# Minibinder mutants against a Bacteroidales mobilization protein

The target was a mobilization protein from Bacteroidales, possibly a single domain of it: MQDKNRGGRPTKKLSEKRRYSVLLKLNTMEYFTLKSKASEAGVNKNEYLRSLISEGQVKARFTVEQMKKIRLLSGMANNINQIAHRLNTFGVSTVPTELRMLKLLVDEQLKNLKR

Starting minibinder: SEFLLEIYLARPIDNADDLEDVDSPEELVEEIIEIAEDAVELLEGKYRKKGRKILDKAVKKLAKLKTKKEIKKYAKKVAKKFMKLLRKSFKASQ

Predicted starting complex, target first:
């Protein structure tokens, strides 16, 4: 007779249960591409997508190092804007040219990092 | 870039009443130092070493300045120095 939890494997079955759903809306091109690729692979669309999770890769949009740079550049841009706002509140409406050019450089680098 | 020019060309109001208590010189100093600290962290190699020297000098100089006008004038110098360093450092990293 089997006894010691031989029929019971809840931990393994719990880790294997599909308990989460994600809503994915596709445009026409994306939908028919998915349908075509799943058909070519001999699987349904859900199975195709699940295999991409385990076997595919998505290029991370930003590395840790790039994220640090984005945070620093965004912080600098915000600080320059705060200075400009305070100067305008005093009725001093002109940000010094040097600060303006520094902000332009910062914004340029943000664009380059974000694409 | 022309959109930012419109913001930068907005005219200052030379009314002393508007200057009284909206923004303290200490807060302006803190914001300038934060910009410089962030710039130093973005700099690499020899440019970071140069930026650290500029930051150290700026902290000492800003601590002596008492008016927003003096602080604004010195901030121009600091921004110009860091802009030049950042351009060189970014170009060297490409």

Every structure and every effect on binding described here came from computational prediction, not from measurement.

## The binder's first strand and nearby loop

The mutation Y8K was predicted to leave binding about the same, so the starting design remained the running best. Neither tyrosine nor lysine at this position in strand 1 kept a contact with the target, although the binder shifted in the model.

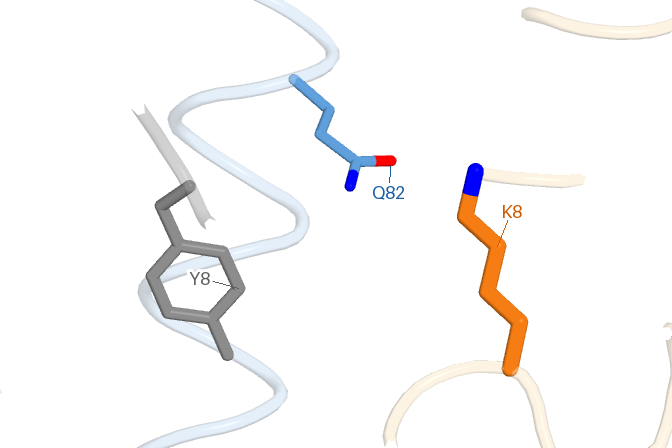
Y8K with target Gln82, the old binder laid onto the new pose, showing the old side chain in gray, the new one in orange and the target residue in blue. The close-ups each come from a single predicted structure, whose polar contacts are dashed; a bond that most other predictions lack is treated as absent in the text.

Together, A10Q and I13R were predicted to strengthen binding, and this mutant became the running best. Neither loop position touched the target consistently before or after. The binder shifted, and its Glu34 lost a hydrogen bond to target Asn79. The contacts did not explain the gain, and this comparison could not separate the two mutations.

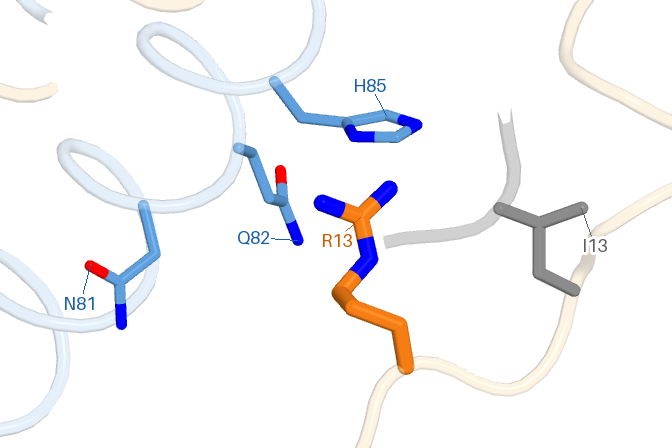
I13R with target Asn81, Gln82 and His85, the old binder laid onto the new pose.

E6W, in strand 1, weakened predicted binding and was dropped. Binder Glu6 had no lasting contact with the target, yet with tryptophan there the binder could not be placed reliably. Exchanging a charge for a large aromatic ring may have disturbed the binder itself, but the contacts offered no explanation.

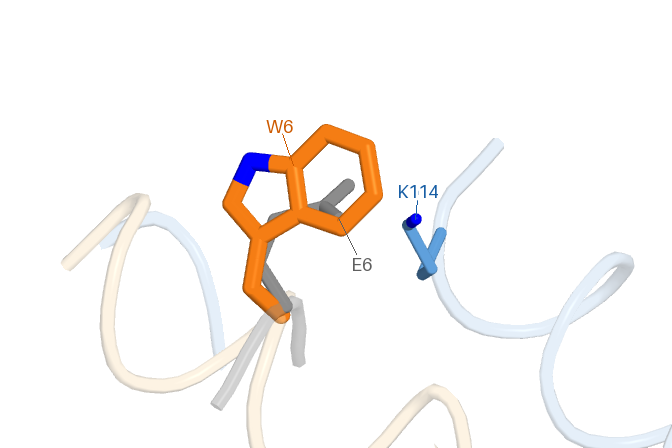
E6W with target Lys114.

## Helix 3 and loop position 13

With A79R, binding was predicted to weaken greatly, and alanine was kept. Binder Ala79, in helix 3, had rested against target Glu98 and Leu99, whereas the mutant had no dependable placement. A nearby glutamate might seem to invite arginine, but a site that suited a methyl group probably lacked room for a long, charged side chain.

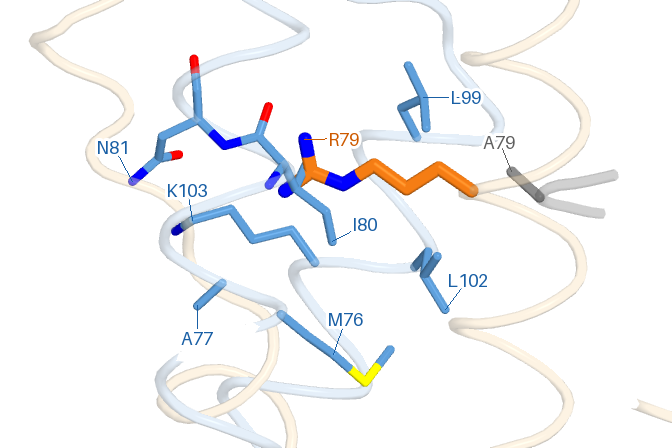
A79R laid onto the earlier pose, with target Met76, Ala77, Ile80, Asn81, Leu99, Leu102 and Lys103.

The helix 3 mutation R87M was predicted to weaken binding sharply and was discarded. Binder Arg87 had lain against target Leu105, and the methionine mutant's position was too uncertain to assign contacts. Methionine is ordinarily a reasonable partner for leucine, so arginine's reach or charge may have mattered beyond that nonpolar contact.

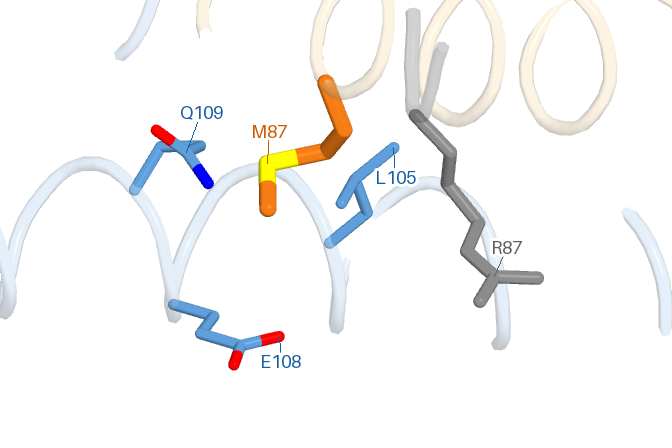
R87M laid onto the earlier pose, with target Leu105, Glu108 and Gln109.

R13I, which restored the loop's original isoleucine while retaining binder Gln10, greatly weakened predicted binding. Arg13 had no consistent partner on the target, but without it the modelled complex became uncertain. Arginine therefore mattered here, at least alongside Gln10, and stayed in the running best. An effect on loop shape or overall charge was possible, though no contact showed why.

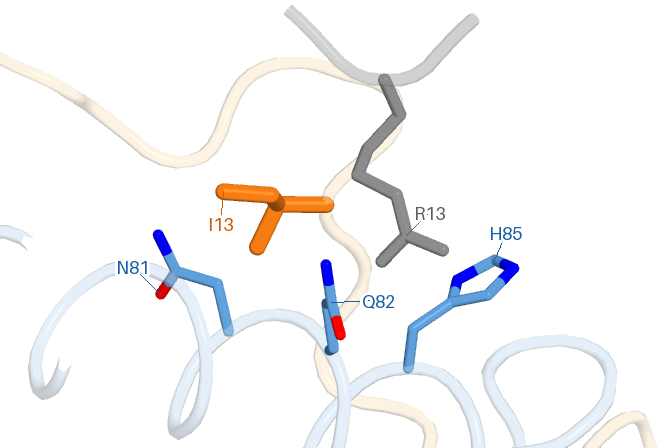
R13I laid onto the earlier pose, with target Asn81, Gln82 and His85.

## Helix 1 and its surroundings

E31N was predicted to strengthen binding and joined the running best. In helix 1, binder Glu31 had leaned on target Ile83 and Arg86 and formed a salt bridge with the arginine. Asn31 kept the Ile83 contact and hydrogen-bonded to target Asn79, Gln82 and Arg86. The binder shifted, and its Glu34 regained the hydrogen bond to target Asn79. An amide can both donate and accept hydrogen bonds, which probably suited this polar patch better than a longer, charged carboxylate side chain.

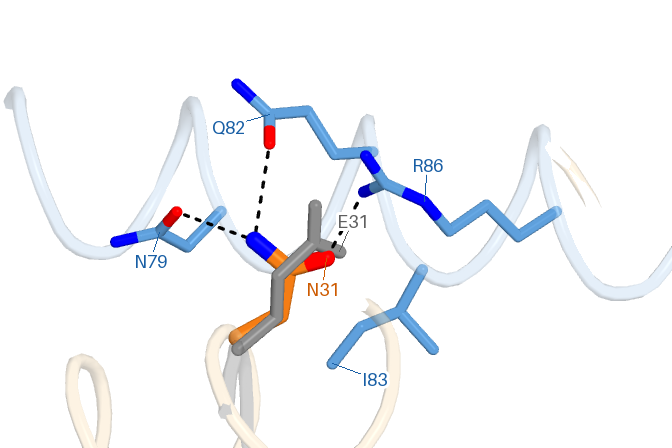
E31N with target Asn79, Gln82, Ile83 and Arg86.

For the loop mutation V22W, the prediction was much weaker binding, so valine stayed. Binder Val22 had only grazed target Arg86, while tryptophan pressed against both Gln82 and Arg86. The binder moved, however, and its Asn31 lost the hydrogen bonds to target Asn79, Gln82 and Arg86. The ring apparently gained its contacts at the expense of a more valuable polar network.

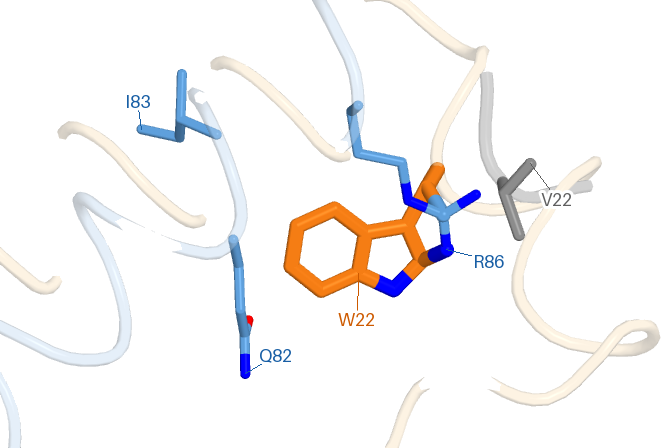
V22W with target Gln82, Ile83 and Arg86.

The mutant combining E27W and F90H was predicted to bind far more weakly and was set aside. Binder Glu27 in helix 1 had formed a salt bridge with target Arg86, and binder Phe90 in helix 3 had packed against target Leu105 and Gln109. No trustworthy arrangement emerged for the mutant. Added bulk or lost charge at 27, or a more polar ring at 90, could each have contributed.

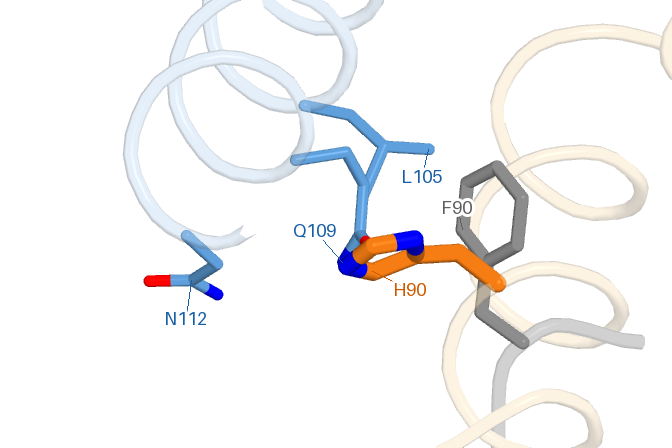
F90H laid onto the earlier pose, with target Leu105, Gln109 and Asn112.

Pairing N31E with E41A weakened predicted binding severely, and neither was carried forward. The mutations removed the binder's Asn31 amide, which had bonded to target Asn79, Gln82 and Arg86, and its Glu41, which had formed a salt bridge with target Lys68 and touched Leu72. The mutant's placement was uncertain. Glutamate had already fared worse than asparagine at 31, so the cost of E41A alone remained unknown.

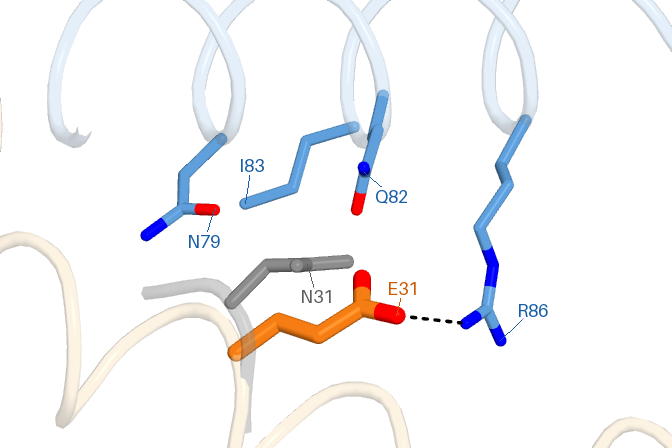
N31E with target Asn79, Gln82, Ile83 and Arg86.

D38H was predicted to weaken binding by a wide margin, leaving the running best unchanged. Binder Asp38 had sat against target Leu72 and Met76, and the histidine mutant could not be positioned with confidence. Since the aspartate had made no salt bridge with the target, a poor fit of the larger ring on this face of helix 1 was a plausible cause.

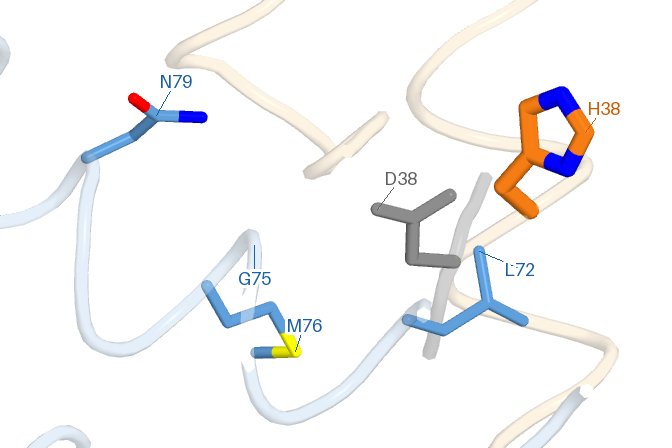
D38H with target Leu72, Gly75, Met76 and Asn79.

## The packing faces of helices 3 and 1

The mutation F90N brought a large predicted weakening of binding and was rejected. It replaced the binder ring that had met target Leu105 and Gln109 with a small polar amide, and the complex was no longer modelled reliably. This end of helix 3 seemed to need a broad nonpolar surface, which also fitted the result of the earlier double mutant containing F90H.

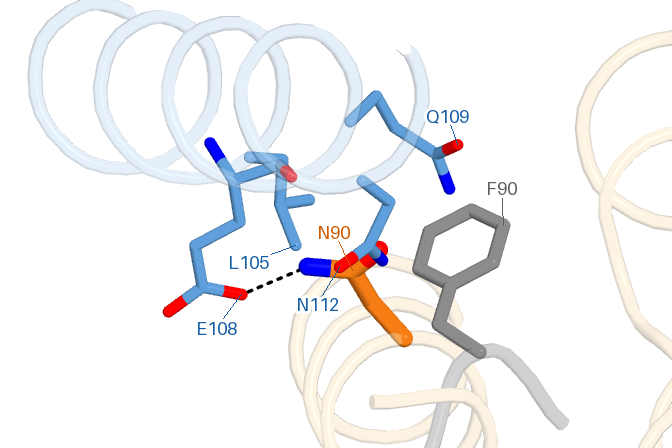
F90N with target Leu105, Glu108, Gln109 and Asn112.

K76R made no appreciable difference to predicted binding, and lysine was retained. Both side chains reached from helix 3 to target Pro96 and Glu98, and arginine added a salt bridge to Glu98 as the binder shifted. The new charge pair may have done little more than repay the cost of displacing water from the two groups.

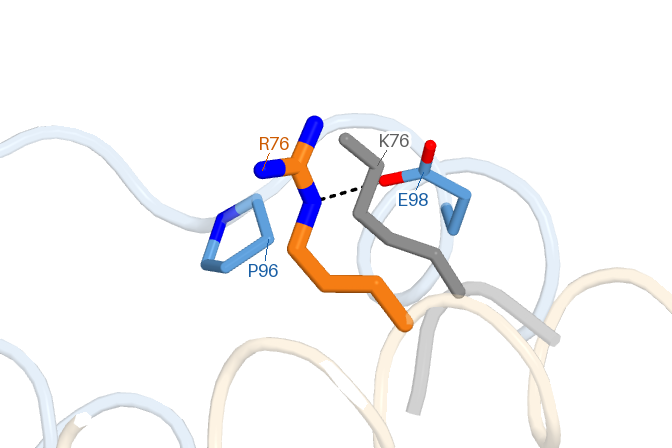
K76R with target Pro96 and Glu98, the old binder laid onto the new pose.

With L86F in helix 3, predicted binding became far weaker, so leucine remained. Binder Leu86 had only brushed target Met76, Leu102 and Leu105, which might have suggested a hydrophobic gap to fill. The phenylalanine mutant, however, had no well-defined position on the target. Its rigid ring may have been too wide for the space or upset the binder's own packing.

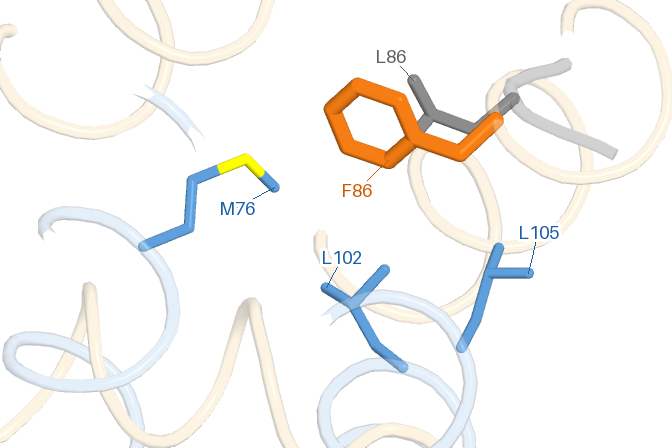
L86F laid onto the earlier pose, with target Met76, Leu102 and Leu105.

In helix 1, L28F was predicted to weaken binding and was not kept. Binder Leu28 had nestled against target Ile83, while phenylalanine held no stable contact. As the binder shifted, its Asn31 lost hydrogen bonds to target Asn79 and Arg86, and its Arg87 left target Leu105. The larger side chain seemed to unsettle the fit of both binder helices.

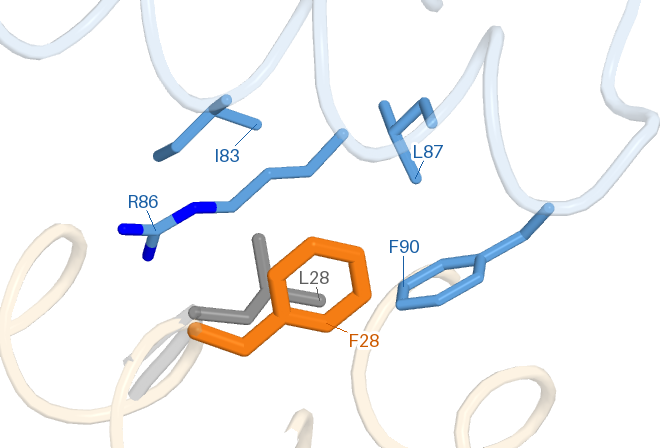
L28F with target Ile83, Arg86, Leu87 and Phe90.

R87I weakened binding in the prediction, and the running best kept its arginine. Where binder Arg87 had touched target Leu105, isoleucine met target Glu98 and Leu102, with the binder in a different pose. Both nonpolar replacements tried here had fared worse, suggesting that a long, charged side chain helped to maintain the favored arrangement.

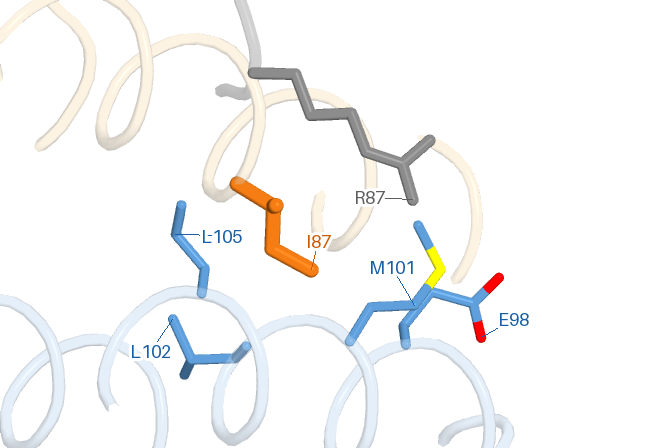
R87I with target Glu98, Met101, Leu102 and Leu105, the old binder laid onto the new pose.

## Strand 1 and the contact with target Arg86

Y8K, now made in the binder carrying Gln10, Arg13 and Asn31, was predicted to strengthen binding and entered the running best. Position 8 again had no persistent target contact with either side chain. The only new feature was that binder Glu44 came close to the like-charged target Glu65, which did not explain a gain. Since Y8K had been neutral in the starting design, its effect appeared to depend on the surrounding sequence.

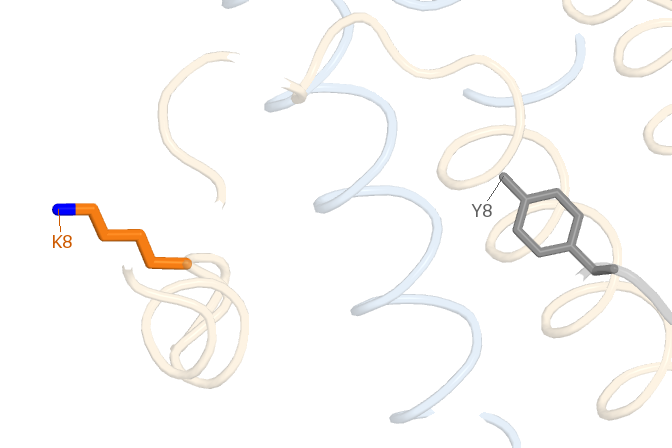
Y8K, the old binder laid onto the new pose, with no target residue near enough to be drawn.

Shortening a helix 1 side chain with E27D strengthened predicted binding, and the mutation was kept. Binder Glu27 had both packed against target Arg86 and formed a salt bridge with it. Asp27 retained only the packing, while neighboring binder Leu28 gained a contact with the same arginine. The shorter acid may have allowed a closer fit that outweighed the lost salt bridge.

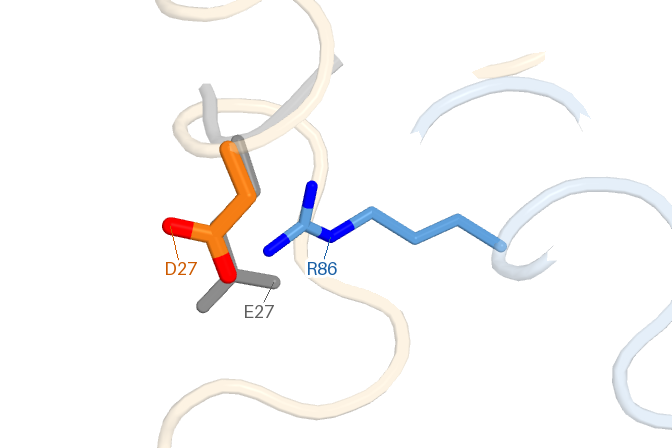
E27D with target Arg86.

## The whole interface

The best design overall carried Y8K, A10Q, I13R, E27D and E31N. It was predicted to bind far more strongly than the starting design, and its interface was modelled with confidence.

Final minibinder: SEFLLEIKLQRPRDNADDLEDVDSPEDLVENIIEIAEDAVELLEGKYRKKGRKILDKAVKKLAKLKTKKEIKKYAKKVAKKFMKLLRKSFKASQ

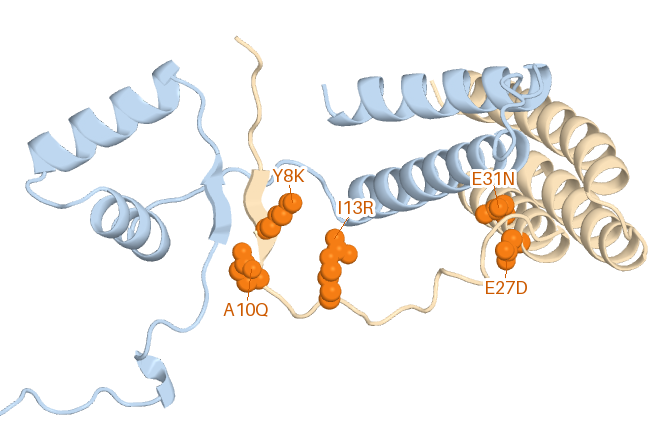
The final complex, with the target in pale blue, the binder in pale orange and the side chains that differ from the start as orange spheres.

The predictions favored a binder that met this target with helices 1 and 3. On helix 1, they preferred asparagine at 31, hydrogen-bonded to target Asn79, Gln82 and Arg86, together with a short acid at 27 beside Arg86, leucine at 28 against Ile83, and compact aspartate at 38 against Leu72 and Met76. Binder Ile35, Ala39 and Leu42 added nonpolar packing, and binder Glu34, Glu41 and Glu44 paired with target Asn79, Lys68 and Lys69 respectively, although none of these was mutated alone.

On helix 3, the predictions favored small alanine at 79 against target Glu98 and Leu99, leucine at 86, and arginine at 87 and phenylalanine at 90 against target Leu105. Lysine and arginine served about equally at 76, and the untested binder Met83 covered target Met101 and Leu102. Outside the direct contacts, binder Arg13 and, in the later background, Lys8 were preferred for unclear reasons.

The predictions disfavored larger side chains at binder positions 6, 22, 28, 38, 79 and 86, nonpolar replacements at 13 and 87, and a small polar residue at 90. Around target Arg86, they favored a close fit and intact hydrogen bonds from binder Asn31 over extra salt bridges or aromatic bulk.